Client: Which surface of the target does this binder cover?

Consultant: It covers a patch of the bacterial ribosomal silencing factor RsfS where strands bearing aromatic and aliphatic side chains are bordered by loops, a helical stretch and several acidic residues. The 68-residue minibinder lays two helices across it.

Client: Here is the target sequence: MDTLDKAKLCMKIILERKAVDPVLFEVGKLTSIADYFLIASGTSSRQVQAMANHLLKKMKEAGFRAYGLEGAEEGHWILVDYGDIVIHLFYQPFREFYDLEGLWVEAPRITIDHPDLDGDIP

And here is the starting binder: LTEKARDALEFLIRLIRYMARKLEEKKDGDADVVLELIEDESRGIGYYARKVVRIARESEEEERRRRQ

A model of the two together, with the target as the first chain:
């Protein structure tokens, strides 16, 4: 599975837990820290925690282990790192507060189309 | 540092500058908000610092192996 397909899988998995406004940034041409950043939010800290736990479970079933996990105890800003893909899951007010997407104004955003190709972005 | 490691470090530097600007914008706000901002930024910056170190070490080790 190439890195883009892995990123789309992450997107699909968090959408199964009703991720809000997920955005996938293609950053590999801009930095070596990762190839993609996936940023999404939930409507409560509990939903963000559930989203992260679901992501970890489904990705492990697909053969991928996270290199890192931060913020899971609080559910305000959860970081999950798969090496070439870094996922940021925010409780929505924290997403607005930090505006981490502002780091990636120049990065191409990946649009996720119809479910038969991948999941649609809500 | 290798080119890969340098690029990763540049991201970390940019992240730190960005987070410092966010903190500066909010420093006169509600104390609870400012303290939570400090805690969250510290976790995020700390993780990426460790990731940069890992990338740098792996990149240096790969460079040594190619020379042998």
């Amino acid at each position: 599975m190439d890195t883009l397909d892995k990123a789309k899988l992450c997107m699909k998995i968090i959408l199964e837990r009703k991720a809000v406004d997920p955005v996938l940034f293609e950053v590999g041409k801009l930095t070596s820290i990762a190839d993609y950043f996936l940023i999404a939010s939930g409507t409560s800290s509990r939903q963000v925690q559930a989203m992260a736990n679901h992501l970890l479970k489904k990705m492990k079933e697909a053969g991928f282990r996270a290199y890192g996990l931060e913020g899971a105890e609080e559910g305000h800003w959860i970081l999950v790192d798969y090496g070439d893909i870094v996922i940021h899951l925010f409780y929505q007010p924290f997403r607005e507060f930090y505006d981490l997407e502002g780091l990636w104004v120049e990065a191409p955003r990946i649009t996720i189309d119809h479910p038969d190709l991948d999941g649609d972005i809500p | 540092l290798t080119e890969k490691a340098r690029d990763a470090l540049e991201f970390l530097i940019r992240l730190i500058r960005y987070m410092a600007r966010k903190l500066e914008e909010k420093k006169d706000g509600d104390a609870d908000v400012v303290l939570e901002l400090i805690e969250d930024e510290s976790r995020g910056i700390g993780y990426y610092a460790r990731k940069v170190v890992r990338i740098a070490r792996e990149s240096e080790e790969e460079e040594r192996r190619r020379r042998q």

What are the comparisons based on?

Consultant: Every structure and outcome comes from a computed prediction of the interface, and nothing is measured in a lab. Each variant is made from the best design so far and compared with it.

Client: The first variant has E36N and Y47R. Binder Glu36 contacts target His76 and Phe94, while binder Tyr47 lies over target Gly68, Glu70 and Leu79 and hydrogen-bonds to Asp81. What happens?

Consultant: Predicted affinity is lower. The binder has no reliable placement, so its new contacts are unknown. Losing the flat ring against the strands may matter, but either substitution could be responsible.

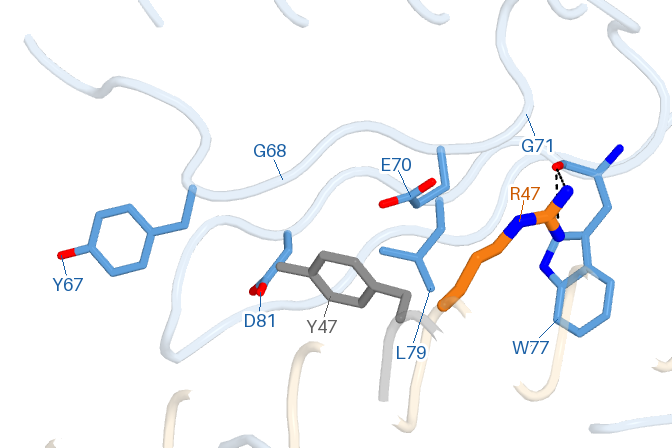
Y47R near target Glu70, Leu79 and Asp81, with the old side chain gray, the new one orange and target residues blue. Only one of the repeated predictions is pictured each time, with dashes for its possible hydrogen bonds; some don't hold up in repeat predictions, and the text doesn't count them.

Client: What about A8F? Binder Ala8 makes a backbone hydrogen bond to target Ser32.

Consultant: It ranks far worse, and its binding geometry is uncertain. The helix runs close to the target loop here, probably leaving too little room for a phenyl ring.

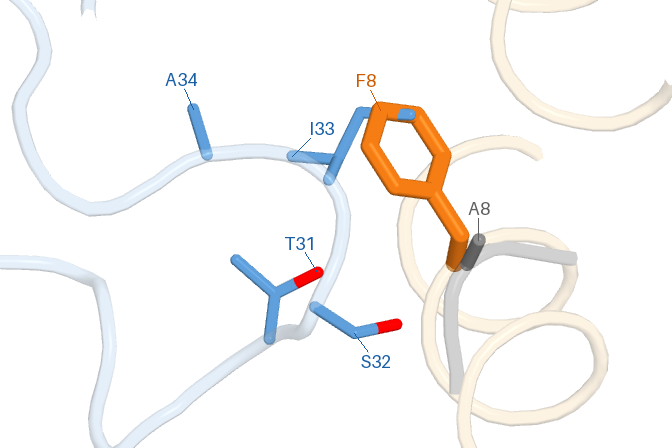
A8F laid onto the earlier design's pose, beside target Thr31, Ser32 and Ile33.

Client: And F11V with E36M? Binder Phe11 nestles among target Ile33, Phe37 and Trp104, and binder Glu36 hydrogen-bonds to target His76.

Consultant: The pair underperforms in silico, with no dependable pose. Valine may underfill the hydrophobic patch, and methionine cannot copy glutamate's hydrogen bonding, but their effects are not separated.

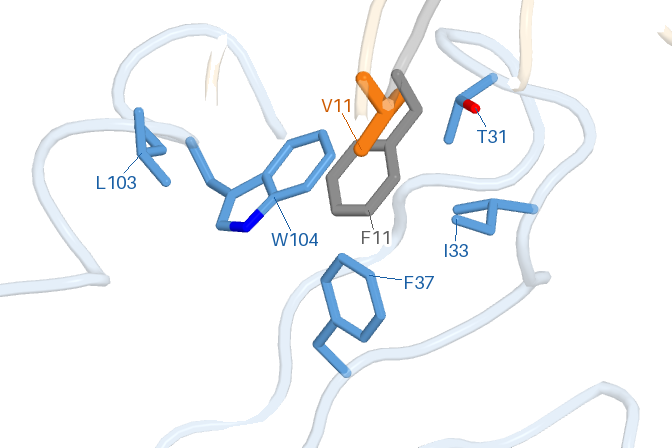
F11V among target Ile33, Phe37 and Trp104.

Client: How does I55A fare? Binder Ile55 rests against target Ile33.

Consultant: It is predicted to bind much more weakly. No trustworthy arrangement emerges, but alanine is presumably too short to cover target Ile33, suggesting that this small hydrophobic contact matters.

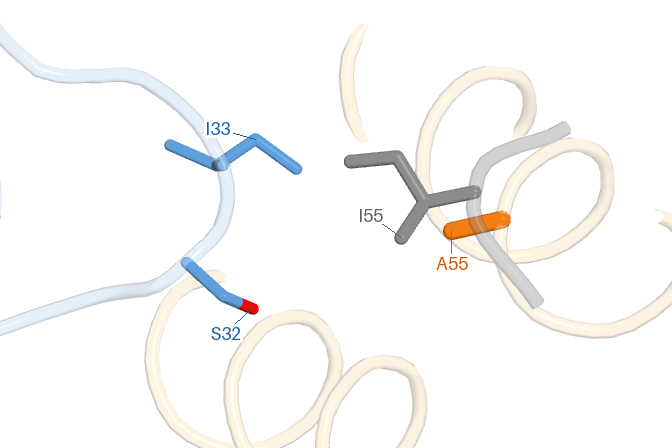
I55A next to target Ser32 and Ile33.

Client: What does F11A do, at the binder ring that meets target Ile33, Phe37 and Trp104?

Consultant: The modelled interaction gets far weaker, and the binder's position is unresolved. This substitution stands alone, so it implicates binder Phe11 directly, most likely as an anchor that buries nonpolar surface.

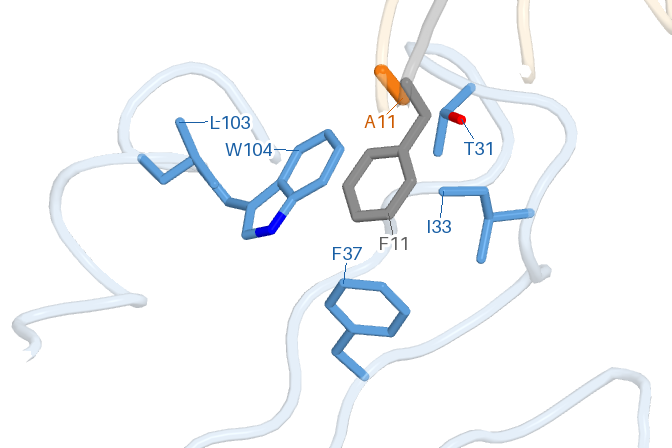
F11A facing target Ile33, Phe37 and Trp104.

Client: Consider E36K with R54E. Binder Glu36 touches target His76 and Phe94, and binder Arg54 leans on target Tyr67 and forms a salt bridge with Asp81.

Consultant: Predicted affinity is much lower, without a credible pose to inspect. Both charges are reversed, and binder Glu54 might repel target Asp81, though neither change can take the blame alone.

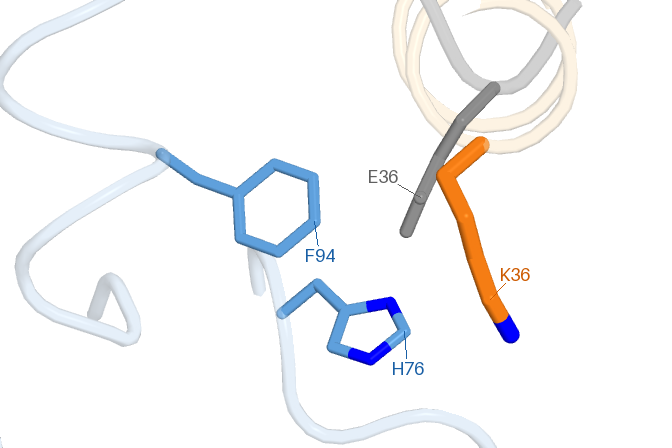
E36K beside target His76 and Phe94.

Client: What if F11V is paired with R54I? The old residues meet the target's Ile33, Phe37 and Trp104 patch and its Tyr67 and Asp81, respectively.

Consultant: That variant ranks far worse, so the start remains the best design so far. Its contacts cannot be read reliably. Shrinking the aromatic residue while removing a salt bridge plausibly loosens the hold of both helices.

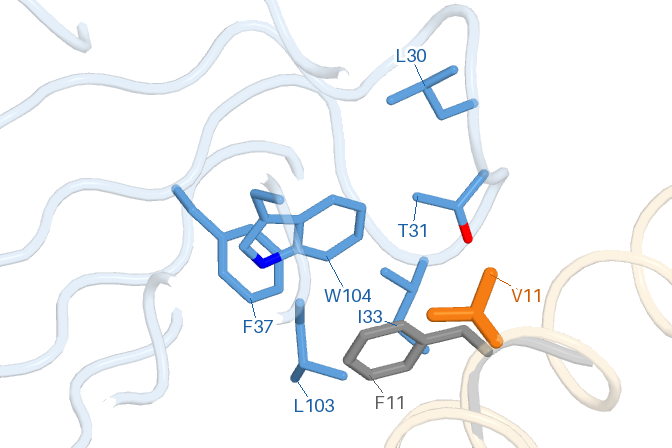
F11V laid onto the earlier design's pose, near target Ile33, Phe37 and Trp104.

Client: How about Y18H? Binder Tyr18 hydrogen-bonds to the side chain and backbone of target Asp99 and lies against Gly102 and Leu103.

Consultant: It is predicted to bind more tightly, and Y18H is carried forward. Binder His18 hydrogen-bonds to the backbone of target Tyr98 and Asp99 and still touches Leu103. The smaller polar ring may fit this backbone better. Other contacts shift too: binder Lys22 gains packing against target Phe97, while binder Asp40 loses its hydrogen bond to target Tyr98.

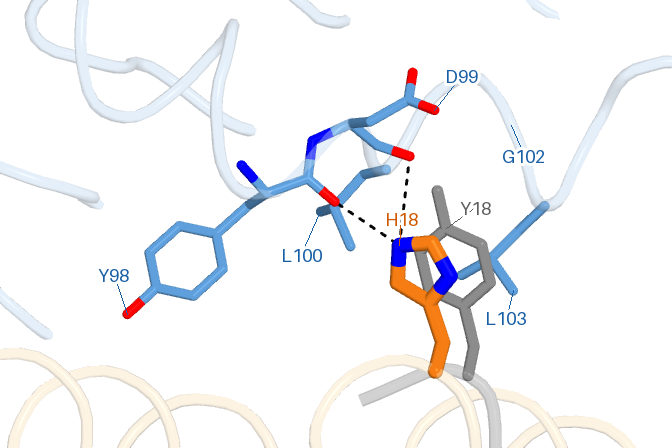
Y18H alongside target Tyr98, Asp99 and Leu103.

Client: Then comes H18Y with K26W. Binder His18 holds that target backbone, and binder Lys26 lies against target Phe97.

Consultant: The modelled interaction gets weaker. Binder Tyr18 resumes its earlier contacts, and Trp26 touches target Phe97, which binder Lys22 no longer packs against. Given the previous variant, undoing the histidine probably contributes; the tryptophan's own effect is unknown.

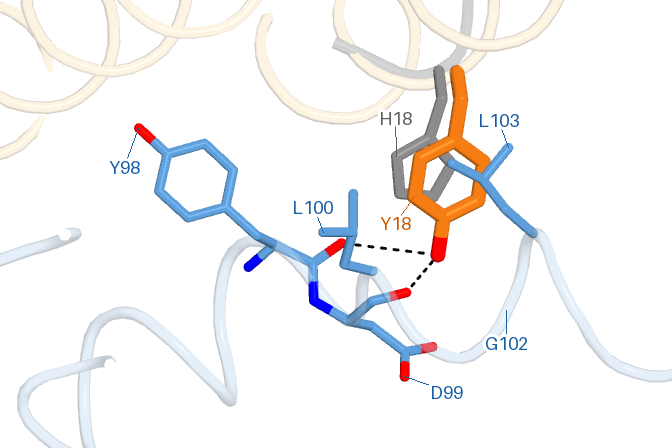
H18Y alongside target Tyr98, Asp99 and Leu103.

Client: What of D7S with G44I? Binder Asp7 only grazes target Thr31 and Ser32, and binder Gly44 hardly reaches target Trp77.

Consultant: Predicted affinity is much higher, and both substitutions are kept. Binder Ser7 hydrogen-bonds to the backbone of target Ser32, while binder Ile44 sits on target Trp77 and Leu79. Serine offers a short hydrogen-bond donor. Isoleucine likely fills a hydrophobic gap and may steady the helix relative to glycine. How they share the gain is unresolved.

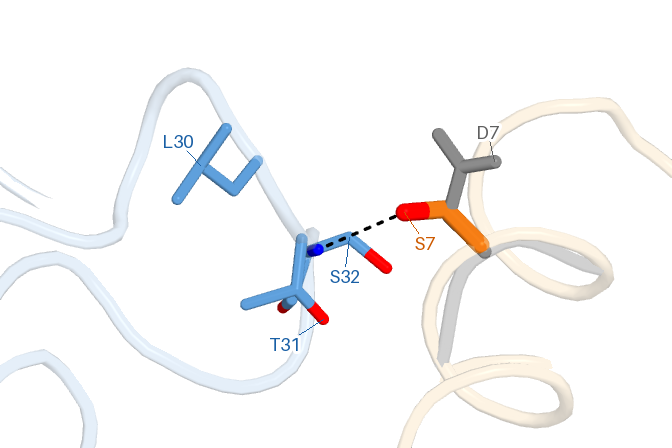
D7S by target Leu30, Thr31 and Ser32.

Client: And L37F with K51H? Binder Leu37 contacts target Phe97 and Tyr98. Binder Lys51 forms a salt bridge with target Asp81 and hydrogen-bonds to the backbone of Ile33 and Gly83.

Consultant: This variant underperforms heavily in silico. Binder Phe37 adds contact with target Phe94, while binder His51 keeps target Ile33 but loses Asp81 and Gly83. A shorter, mostly neutral histidine probably cannot replace lysine there, although the extra bulk at binder position 37 may also cost something.

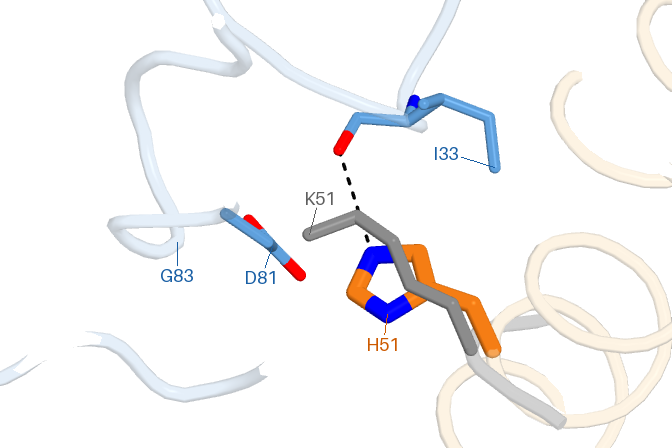
K51H among target Ile33, Asp81 and Gly83.

Client: What happens with M19L and L37V? Binder Met19 touches target Trp77 and Tyr98, and binder Leu37 touches target Phe97 and Tyr98.

Consultant: The pair outperforms in silico and joins the best design so far. Binder Leu19 keeps target Trp77, and binder Val37 keeps target Phe97. Both let go of target Tyr98, against which binder Asp40 now packs. More compact side chains may let the helices settle better, though the contacts alone do not establish why.

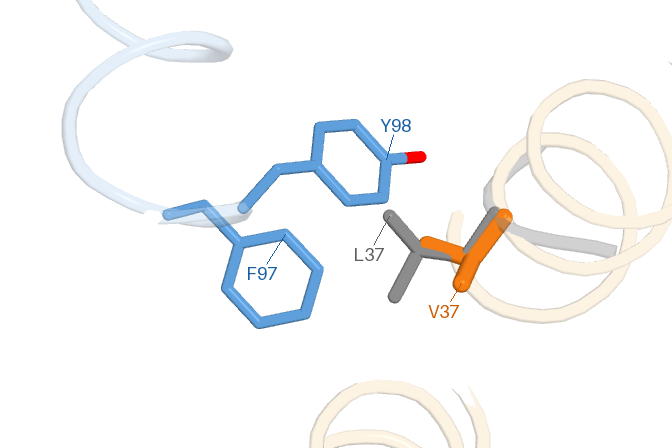
L37V next to target Phe97 and Tyr98.

Client: Take V37W with I44Y. Binder Val37 rests on target Phe97, and binder Ile44 on target Trp77 and Leu79.

Consultant: It is predicted to bind far more weakly. Binder Trp37 still meets target Phe97. Binder Tyr44 keeps the old partners, reaches target Glu70 and hydrogen-bonds to the backbone of Trp77, but binder Leu19 loses that tryptophan. One or both large rings may wedge the surfaces apart, so added contacts need not mean a better fit.

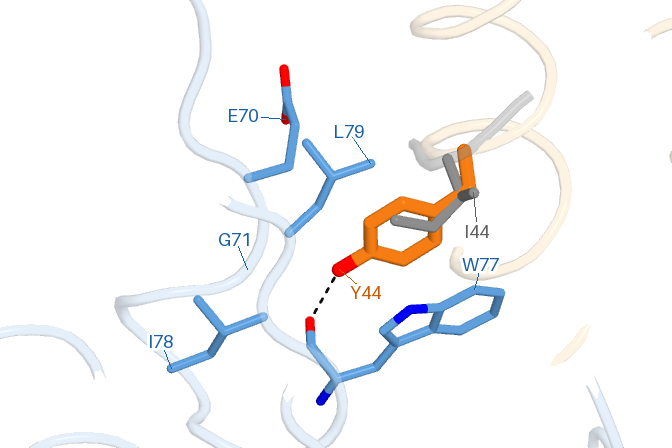
I44Y over target Glu70, Trp77 and Leu79.

Client: What does K51Y do? Binder Lys51 links target Asp81 with the backbone of Ile33 and Gly83.

Consultant: Predicted affinity is lower. Binder Tyr51 retains only packing against target Ile33, and nearby binder Tyr48 loses target Phe37 and His88. Lysine's flexible, charged tip seems to suit this cluster of acceptors better than a ring, which also fits the variant containing K51H.

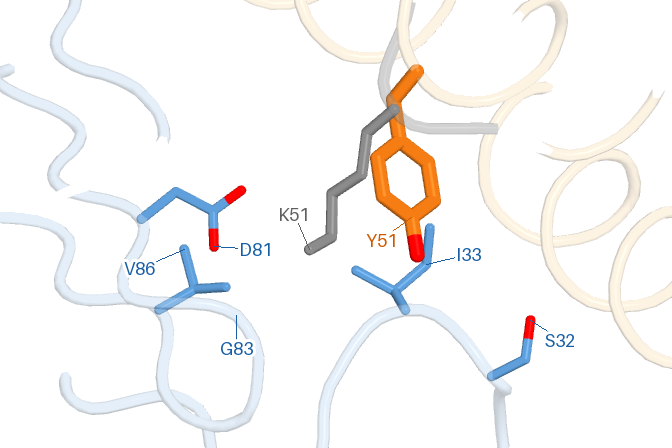
K51Y near target Ile33, Asp81 and Gly83.

Client: How about E41M with E63D? Binder Glu41 lies against target Tyr98, and binder Glu63 has no lasting contact with the target.

Consultant: The ranking is about the same, and neither is kept. Binder Met41 also touches target Tyr98, and binder Asp63 stays out of the interface. Either long side chain at position 41 may supply similar packing.

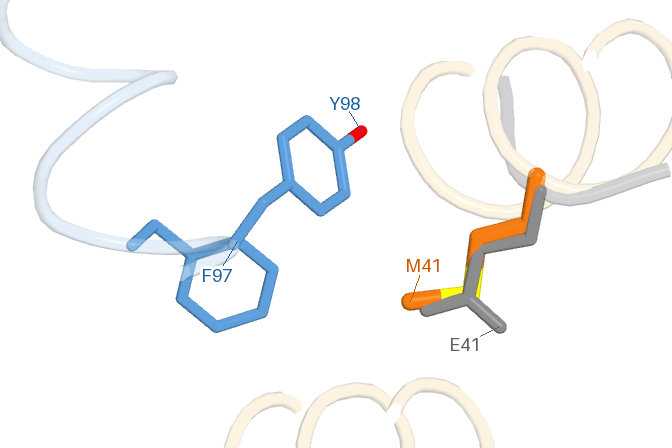
E41M beside target Phe97 and Tyr98.

Client: And S7T with E25R? Binder Ser7 hydrogen-bonds to the backbone of target Ser32, and binder Glu25 just brushes target Phe97.

Consultant: Predicted affinity is essentially unchanged, so the pair is not adopted. Binder Thr7 preserves that bond and adds contacts with target Thr31 and Ser32, while binder Arg25 finds no steady partner. Binder Lys22 loses a hydrogen bond to the backbone of target Phe97, so gains and losses may cancel.

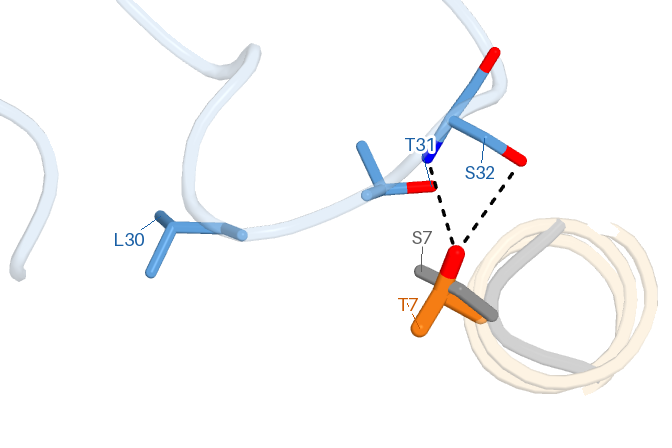
S7T by target Thr31 and Ser32.

Client: What about R50Y? Binder Arg50 forms a salt bridge with target Glu70.

Consultant: The modelled interaction holds about level, and Arg50 stays. Binder Tyr50 makes no persistent contact, while binder Arg43 gains a salt bridge with target Glu74. The original bridge may be dispensable, or the new one may compensate.

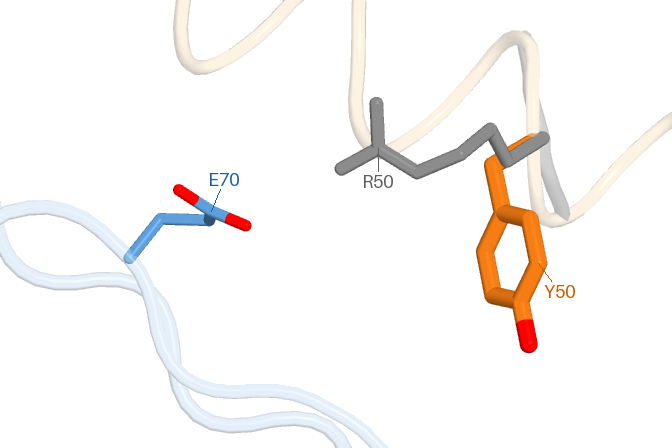
R50Y near target Glu70.

Client: How do E41D and V52K fare? Binder Glu41 touches target Tyr98, and binder Val52 only skims target Ile33.

Consultant: They rank far worse and are not kept. With no reliable pose, the cause is open: aspartate may be too short for the packing, or lysine may put a charge where the binder needs a nonpolar side chain.

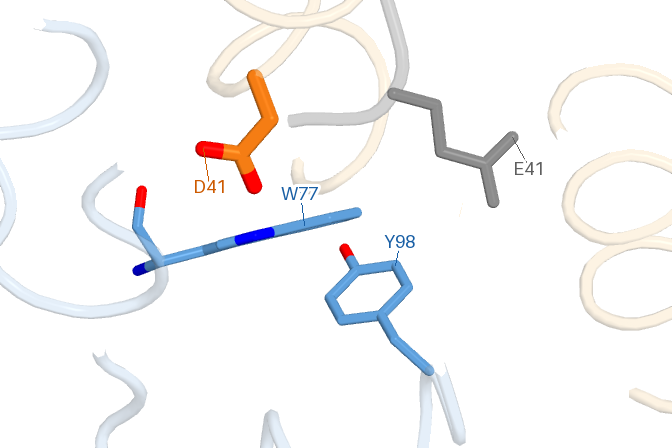
E41D laid onto the earlier design's pose, near target Trp77 and Tyr98.

Client: Which design ranks best overall?

Consultant: The one carrying D7S, Y18H, M19L, L37V and G44I, whose predicted affinity is far higher than the start's and whose interface is confidently modelled. Its sequence is: LTEKARSALEFLIRLIRHLARKLEEKKDGDADVVLEVIEDESRIIGYYARKVVRIARESEEEERRRRQ

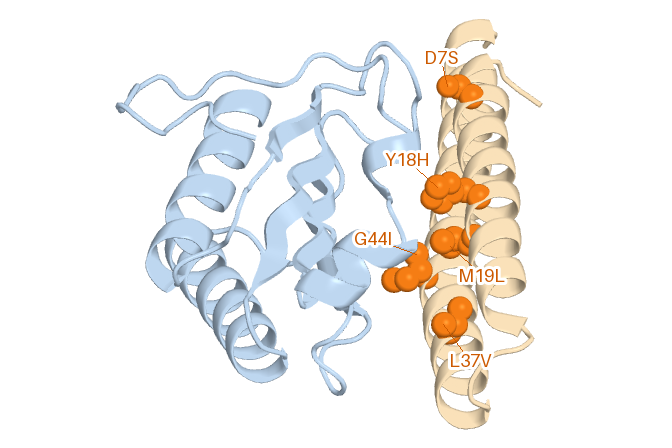
The whole final complex, with the target pale blue, the binder pale orange and side chains that differ from the start as orange spheres.

Client: So what does this target want from a binder?

Consultant: The predictions favor well-fitted hydrophobic cover. On the binder, that means an aromatic Phe11 against target Ile33, Phe37 and Trp104, and a substantial aliphatic residue at binder position 55. Binder Ile44 covers target Trp77 and Leu79, with compact residues at binder positions 19 and 37, though these three are supported only by paired substitutions. Binder Tyr47 and Tyr48 also lie across the strands, but neither is varied alone.

Among polar groups, the predictions favor those that reach the target's backbone: histidine at binder position 18, a small hydroxyl residue at 7, and lysine at 51, which also pairs with target Asp81. The salt bridge from binder position 50 appears optional.

They disfavor bulk at binder position 8, trimming 11 or 55, and a ring at 51. On the weaker evidence of paired substitutions, they also argue against large aromatics at 37 and 44, charge reversals at 36 and 54, and shortening 41 while adding a charge at 52.